User: What is the target, and where does the binder sit?

Expert: It is a DUF6429 family protein, possibly just one domain. The site spans helices, strands and loops, with many nonpolar side chains.

User: The target sequence is: MEYDEKLIEEAVLALLTTFSFDNGNSWQGHDFQIMNRLHEQGFISNPVNKNKSIWLTQEGLERGRQIADRLFGAAPEALAGP

The starting minibinder is: MVKELFYKVLKVLFGPDFEVDLDELDKITIYAKKVKDEDGNPLPQLIAVDKNGNILKKTDDYEYEEEIAYLPLSDALNGLKKVLENN

Co-folded model of the target and the binder:
Amino acid sequence: MEYDEKLIEEAVLALLTTFSFDNGNSWQGHDFQIMNRLHEQGFISNPVNKNKSIWLTQEGLERGRQIADRLFGAAPEALAGP
Amino acid sequence: MVKELFYKVLKVLFGPDFEVDLDELDKITIYAKKVKDEDGNPLPQLIAVDKNGNILKKTDDYEYEEEIAYLPLSDALNGLKKVLENN
Repeated sequence: MEYDEKLIEEAVLALLTTFSFDNGNSWQGHDFQIMNRLHEQGFISNPVNKNKSIWLTQEGLERGRQIADRLFGAAPEALAGP
Repeated sequence: MVKELFYKVLKVLFGPDFEVDLDELDKITIYAKKVKDEDGNPLPQLIAVDKNGNILKKTDDYEYEEEIAYLPLSDALNGLKKVLENN
């Protein structure tokens, strides 16, 4: 049985958030179908562009952190400032 | 099955040509580093590393790096398994 595409989307959003810096700069990813769905939900900037990065919205950061805490609980966010 | 799901997640991040042995997936760590592109624009670079420190895949090959985060996939797979069991 194939896994729920929504869970894949949520895991992607969580990773984009975990790997973000400067309040939302993150990696664009390679699956535009999934990235476009995240954009349609208001979580990221438009992935249809020539840049290699996207920006998470405030809602995307909040939702992504929520998912990451649930999925990756013990994984550190290593971006403590000095 | 959890590994297969998360493998699809990694293909979203690293591209459809990302390939690893599923039996070894829980031994991989993903690093994210802050780099700059050719124009000086900052962006994250993702790096998949095996347990021996060998780089399996990088999203880019830019030189200046500051670590943003890392994620051992054993932790990610365990977390995802718990979510599927509870939901």

How are changes judged?

Expert: Each variant is compared with the best design so far. All structures and outcomes are computed predictions, with no experimental confirmation.

User: Binder D60, in a loop, forms a salt bridge with target K52, and L80 in helix 3 touches target L7. What does D60Q/L80W do?

Expert: The modelled interaction is essentially unchanged, so neither is kept. W80 also reaches target A11 and L71, while Q60 gives up the salt bridge. These effects may cancel, or both be small.

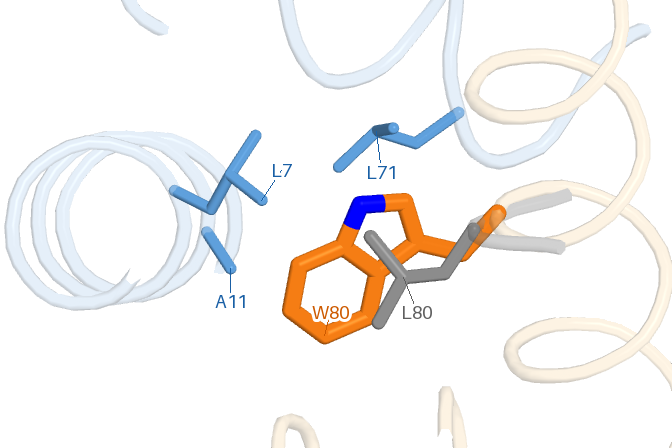
L80W beside target L7, A11 and L71, with the old side chain gray, the new one orange and target residues blue. Only one of the repeated predictions is pictured each time, with dashes for its possible hydrogen bonds; the text counts only contacts that most of the models share.

User: What about V9L/I30L/L43H? Binder V9 in helix 1 meets target I8, A11 and V12; strand residues I30 and L43 meet target F19 and K52, respectively.

Expert: The modelled interaction gets weaker. L9 trades target I8 for L15, and binder V12 and L13 lose hydrogen bonds to target H30 and W27. The larger leucine may displace helix 1, though it isn't isolated.

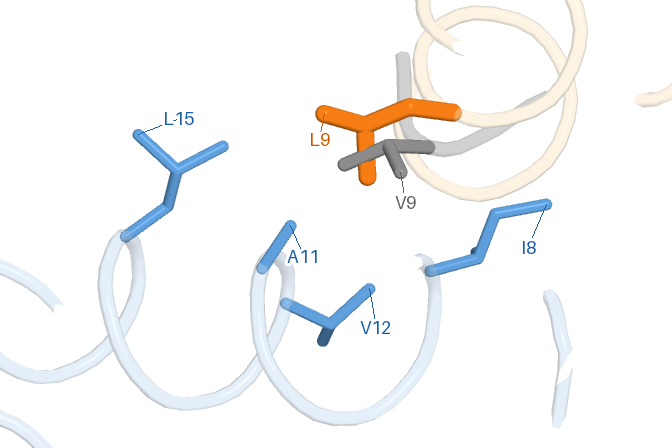
V9L with target I8, A11, V12 and L15.

User: And P42L/T59L/D60W? Binder P42 in strand 2 lies against target F21, loop residue T59 against target W27, and D60 pairs with target K52.

Expert: The modelled interaction holds steady, and the starting design stays. The leucines keep the old contacts, and W60 rests on target W27 and K52. Extra nonpolar bulk here seems to bring no net gain.

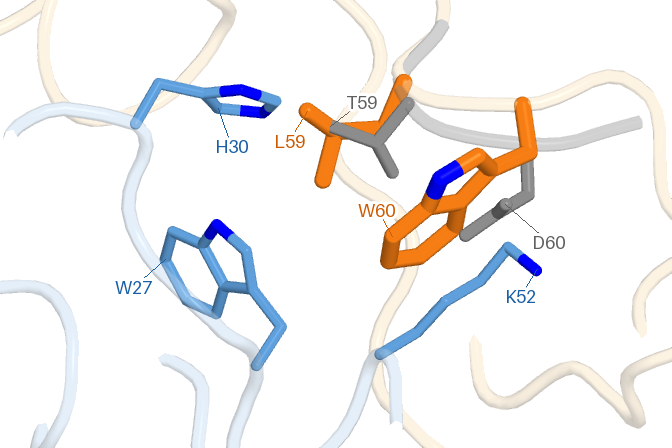
D60W and T59L with target W27, H30 and K52.

User: Binder L13 in helix 1 touches target L15 and W27, hydrogen-bonding to the latter, and L80 touches target L7. How does L13M/L80W fare?

Expert: The modelled interaction gets stronger, making this the best design so far. M13 loses the hydrogen bond but adds target F19, and W80 adds target A11 and L71. Flexible methionine plausibly fits between the aromatic rings, although either replacement could contribute.

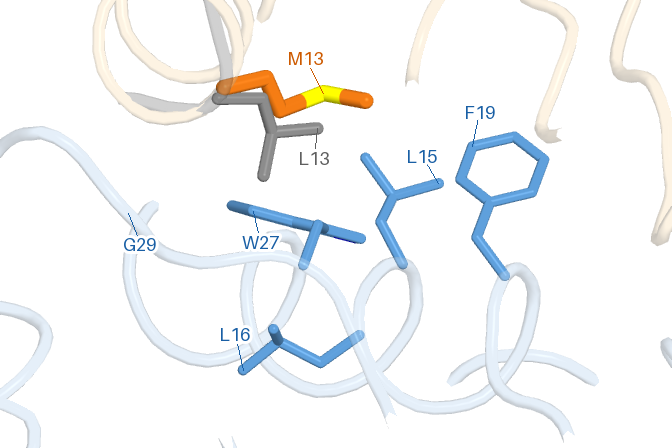
L13M with target L15, L16, F19, W27 and G29.

User: What follows from P44V/I68E/L71I in the binder's strands? P44 contacts target F21, S26 and W27; I68, target F19 and F21; and L71, target F19.

Expert: A much weaker modelled interaction. V44 and I71 keep their partners, but E68 has no stable contact. A charge probably suits this aromatic patch poorly, though the other replacements may share the blame.

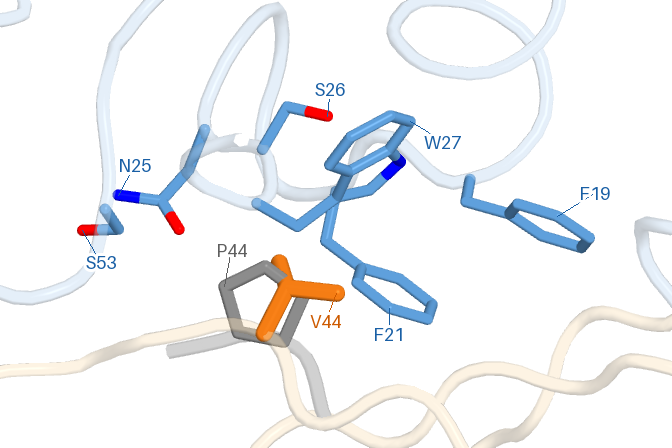
P44V with target F19, F21, N25, S26, W27 and S53.

User: Binder V12 in helix 1 touches target V12, W27 and D31, with a backbone hydrogen bond to H30. Binder A32 in strand 1 touches target F19. What about V12A/A32V?

Expert: This weakens the modelled interaction. A12 no longer reaches target V12 or W27, and binder V32, M13 and I68 all lose target F19. Alanine may leave a gap while valine crowds that ring.

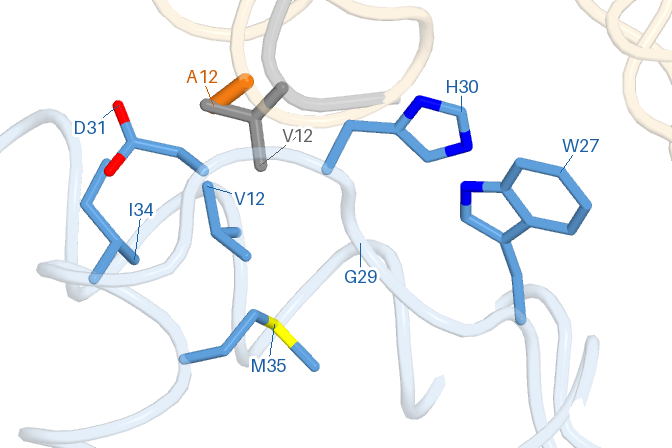
V12A with target V12, W27, G29, H30, D31, I34 and M35.

User: Binder D60 and E67, the latter in strand 4, now lack stable target contacts. Does D60Q/E67N matter?

Expert: The modelled interaction stays about level, so the pair is not adopted. Q60 only grazes target K52 and N67 finds no partner, suggesting these charges matter little here.

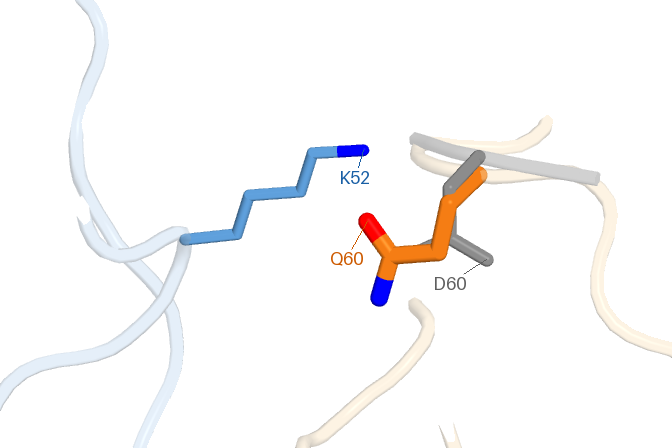
D60Q with target K52.

User: What of V12I/K34F? Binder V12 sits against target V12, W27 and D31; K34 in strand 1 lies on target F21 and forms a salt bridge with D22.

Expert: The modelled interaction gets much weaker. I12 exchanges target W27 for I34, and F34 keeps target F21 but cannot pair with D22. The lost charge pair, the extra bulk at 12, or both could be responsible.

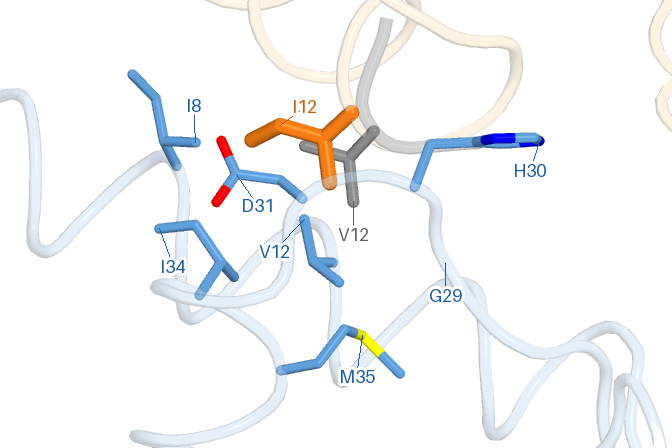
V12I with target I8, V12, G29, H30, D31, I34 and M35.

User: And V12N/L43I, changing that same binder valine and the leucine touching target K52?

Expert: The modelled interaction weakens sharply, and the binder can't be placed reliably. A polar amide may be unwelcome beside target V12 and W27, but there are no contacts to check.

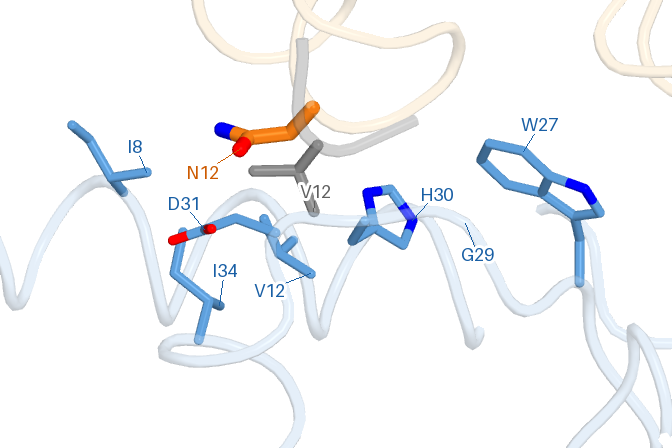
V12N with target I8, V12, W27, G29, H30, D31 and I34.

User: Binder F6 in helix 1 touches target L15 and F72, while D60 and E67 have no regular partners. What happens with F6M/D60Q/E67N?

Expert: The modelled interaction strengthens, and all three carry forward. M6 has no stable contact, but binder L5, V9 and Y70 gain target L7, V12 and L79, respectively. Since D60Q/E67N alone was neutral, F6M appears to make the difference, perhaps by letting helix 1 settle.

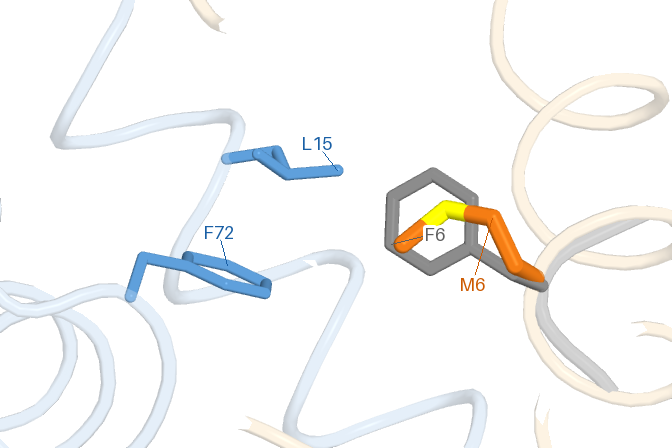
F6M with target L15 and F72.

User: How about L46Q/A76V/N87Q? Binder L46 in strand 2 meets target F19 and W27, A76 in helix 3 meets target F72, and N87 has no lasting contact.

Expert: The modelled interaction is far weaker, with no dependable binding arrangement. Glutamine may be too polar for the aromatic patch, or valine too large against target F72.

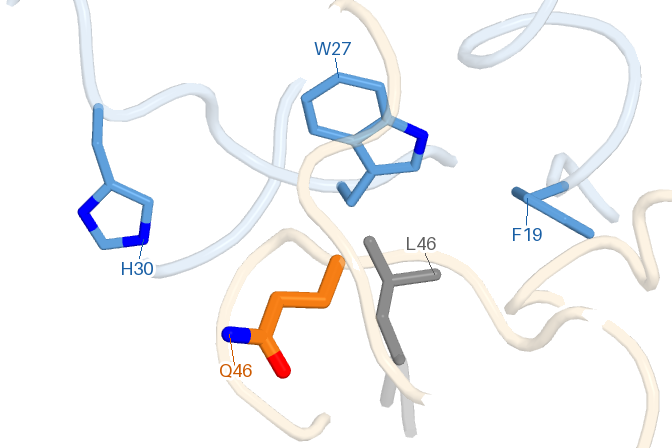
L46Q, laid onto the earlier design's pose, with target F19, W27 and H30.

User: Binder L43 touches target K52, and loop residue Y62 hydrogen-bonds to it. What does L43A/Y62G do?

Expert: It gives a stronger modelled interaction and becomes the best design so far. Both positions release target K52, while binder K33 gains a hydrogen bond to target G81's backbone and binder I47 reaches target P82. Trimming may let the binder shift toward the target's tail, though the contacts don't establish why.

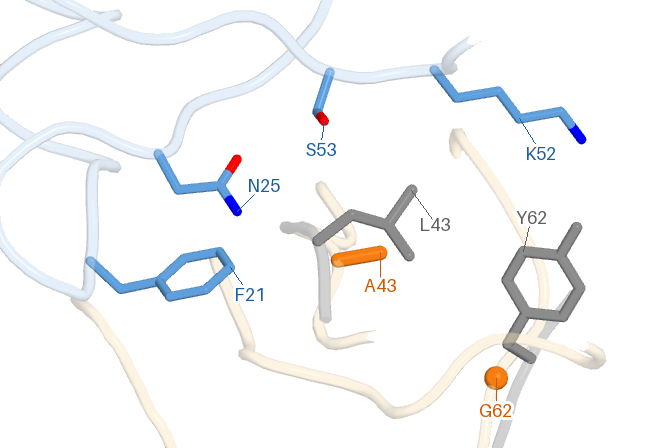
L43A and Y62G with target F21, N25, K52 and S53.

User: Binder L5 in helix 1 covers target D4, L7 and I8, and A32 faces target F19. What about L5A/A32S?

Expert: The modelled interaction becomes much weaker. A5 merely brushes target I8, and S32 puts a hydroxyl against target F19. Both plausibly cost nonpolar packing.

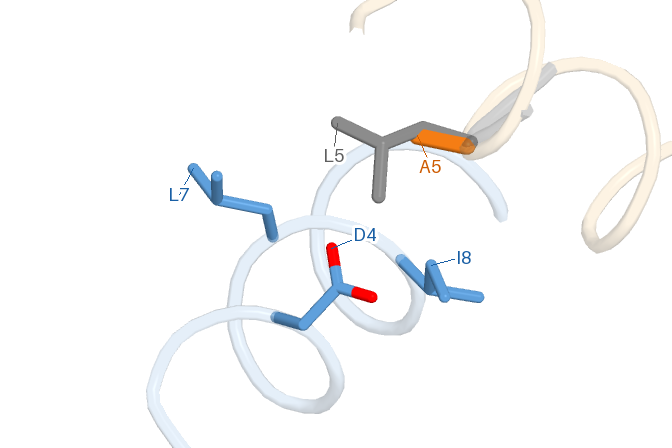
L5A with target D4, L7 and I8.

User: And L5I/N67K? Binder L5 has those same partners, and N67 now touches target L79 and hydrogen-bonds to its backbone.

Expert: Here the modelled interaction weakens greatly. I5 loses target D4, K67 leaves target L79, and binder Y31 and K33 lose contacts with the tail. Lysine may unsettle that segment, though isoleucine's different branching could also matter.

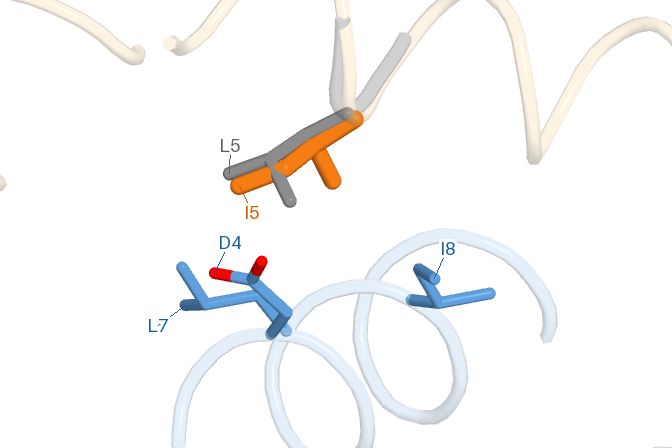
L5I with target D4, L7 and I8.

User: Binder K11 in helix 1 skims target H30, and I30 rests on target F19. How does K11M/I30Q do?

Expert: The modelled interaction gets far weaker, and the binder's position is uncertain. A polar group against target F19 is a likely cause, but K11M can't be excluded.

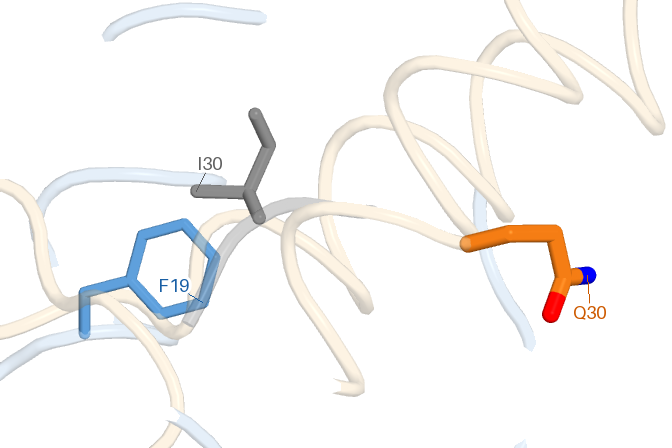
I30Q, laid onto the earlier design's pose, with target F19.

User: What about Y31F/K34Y in strand 1? Binder Y31 lies on target G81 and P82, while K34 touches target F21 and pairs with D22.

Expert: The result is a much weaker modelled interaction. F31 loses the tail, binder K33 loses its hydrogen bonds there, and Y34 forms no salt bridge. The missing hydroxyl or the missing charge could explain it.

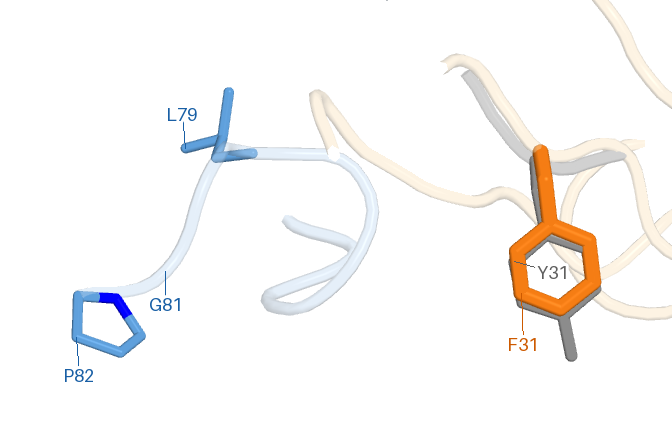
Y31F with target L79, G81 and P82.

User: Which design is best overall?

Expert: The one carrying F6M/L13M/L43A/D60Q/Y62G/E67N/L80W. Its modelled interaction is far stronger than the starting design's, and its interface is confidently predicted.

Its sequence is: MVKELMYKVLKVMFGPDFEVDLDELDKITIYAKKVKDEDGNPAPQLIAVDKNGNILKKTQDGEYEENIAYLPLSDALNGWKKVLENN

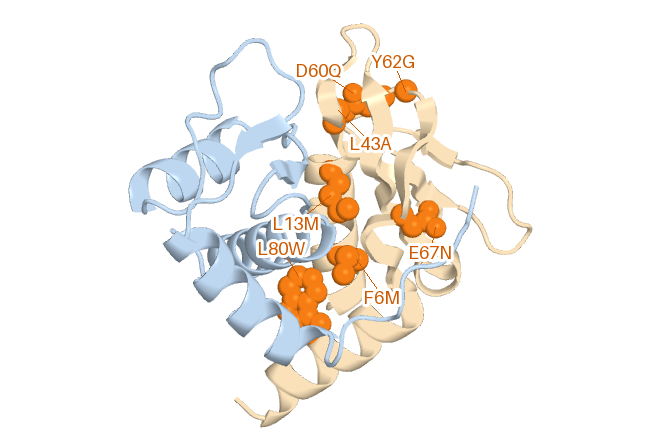
The whole final complex, target pale blue and binder pale orange, with side chains that differ from the start as orange spheres.

User: What does this target want from a binder?

Expert: The predictions favor nonpolar cover for target F19, F21 and W27, supplied by binder M13, I30, A32, P44, L46 and I68. Against the target's helices they favor binder L5, V9, V12 and W80, with methionine over phenylalanine at 6. Binder K34 pairs with target D22, and binder Y31, K33 and N67 hold the target's tail. Small residues suit binder positions 43 and 62, and contact with target K52 looks dispensable.

They argue against polar or charged groups facing target F19, aromatics at binder 34, and resizing binder V12 or L5. These replacements came in combinations, so each individual preference remains an inference.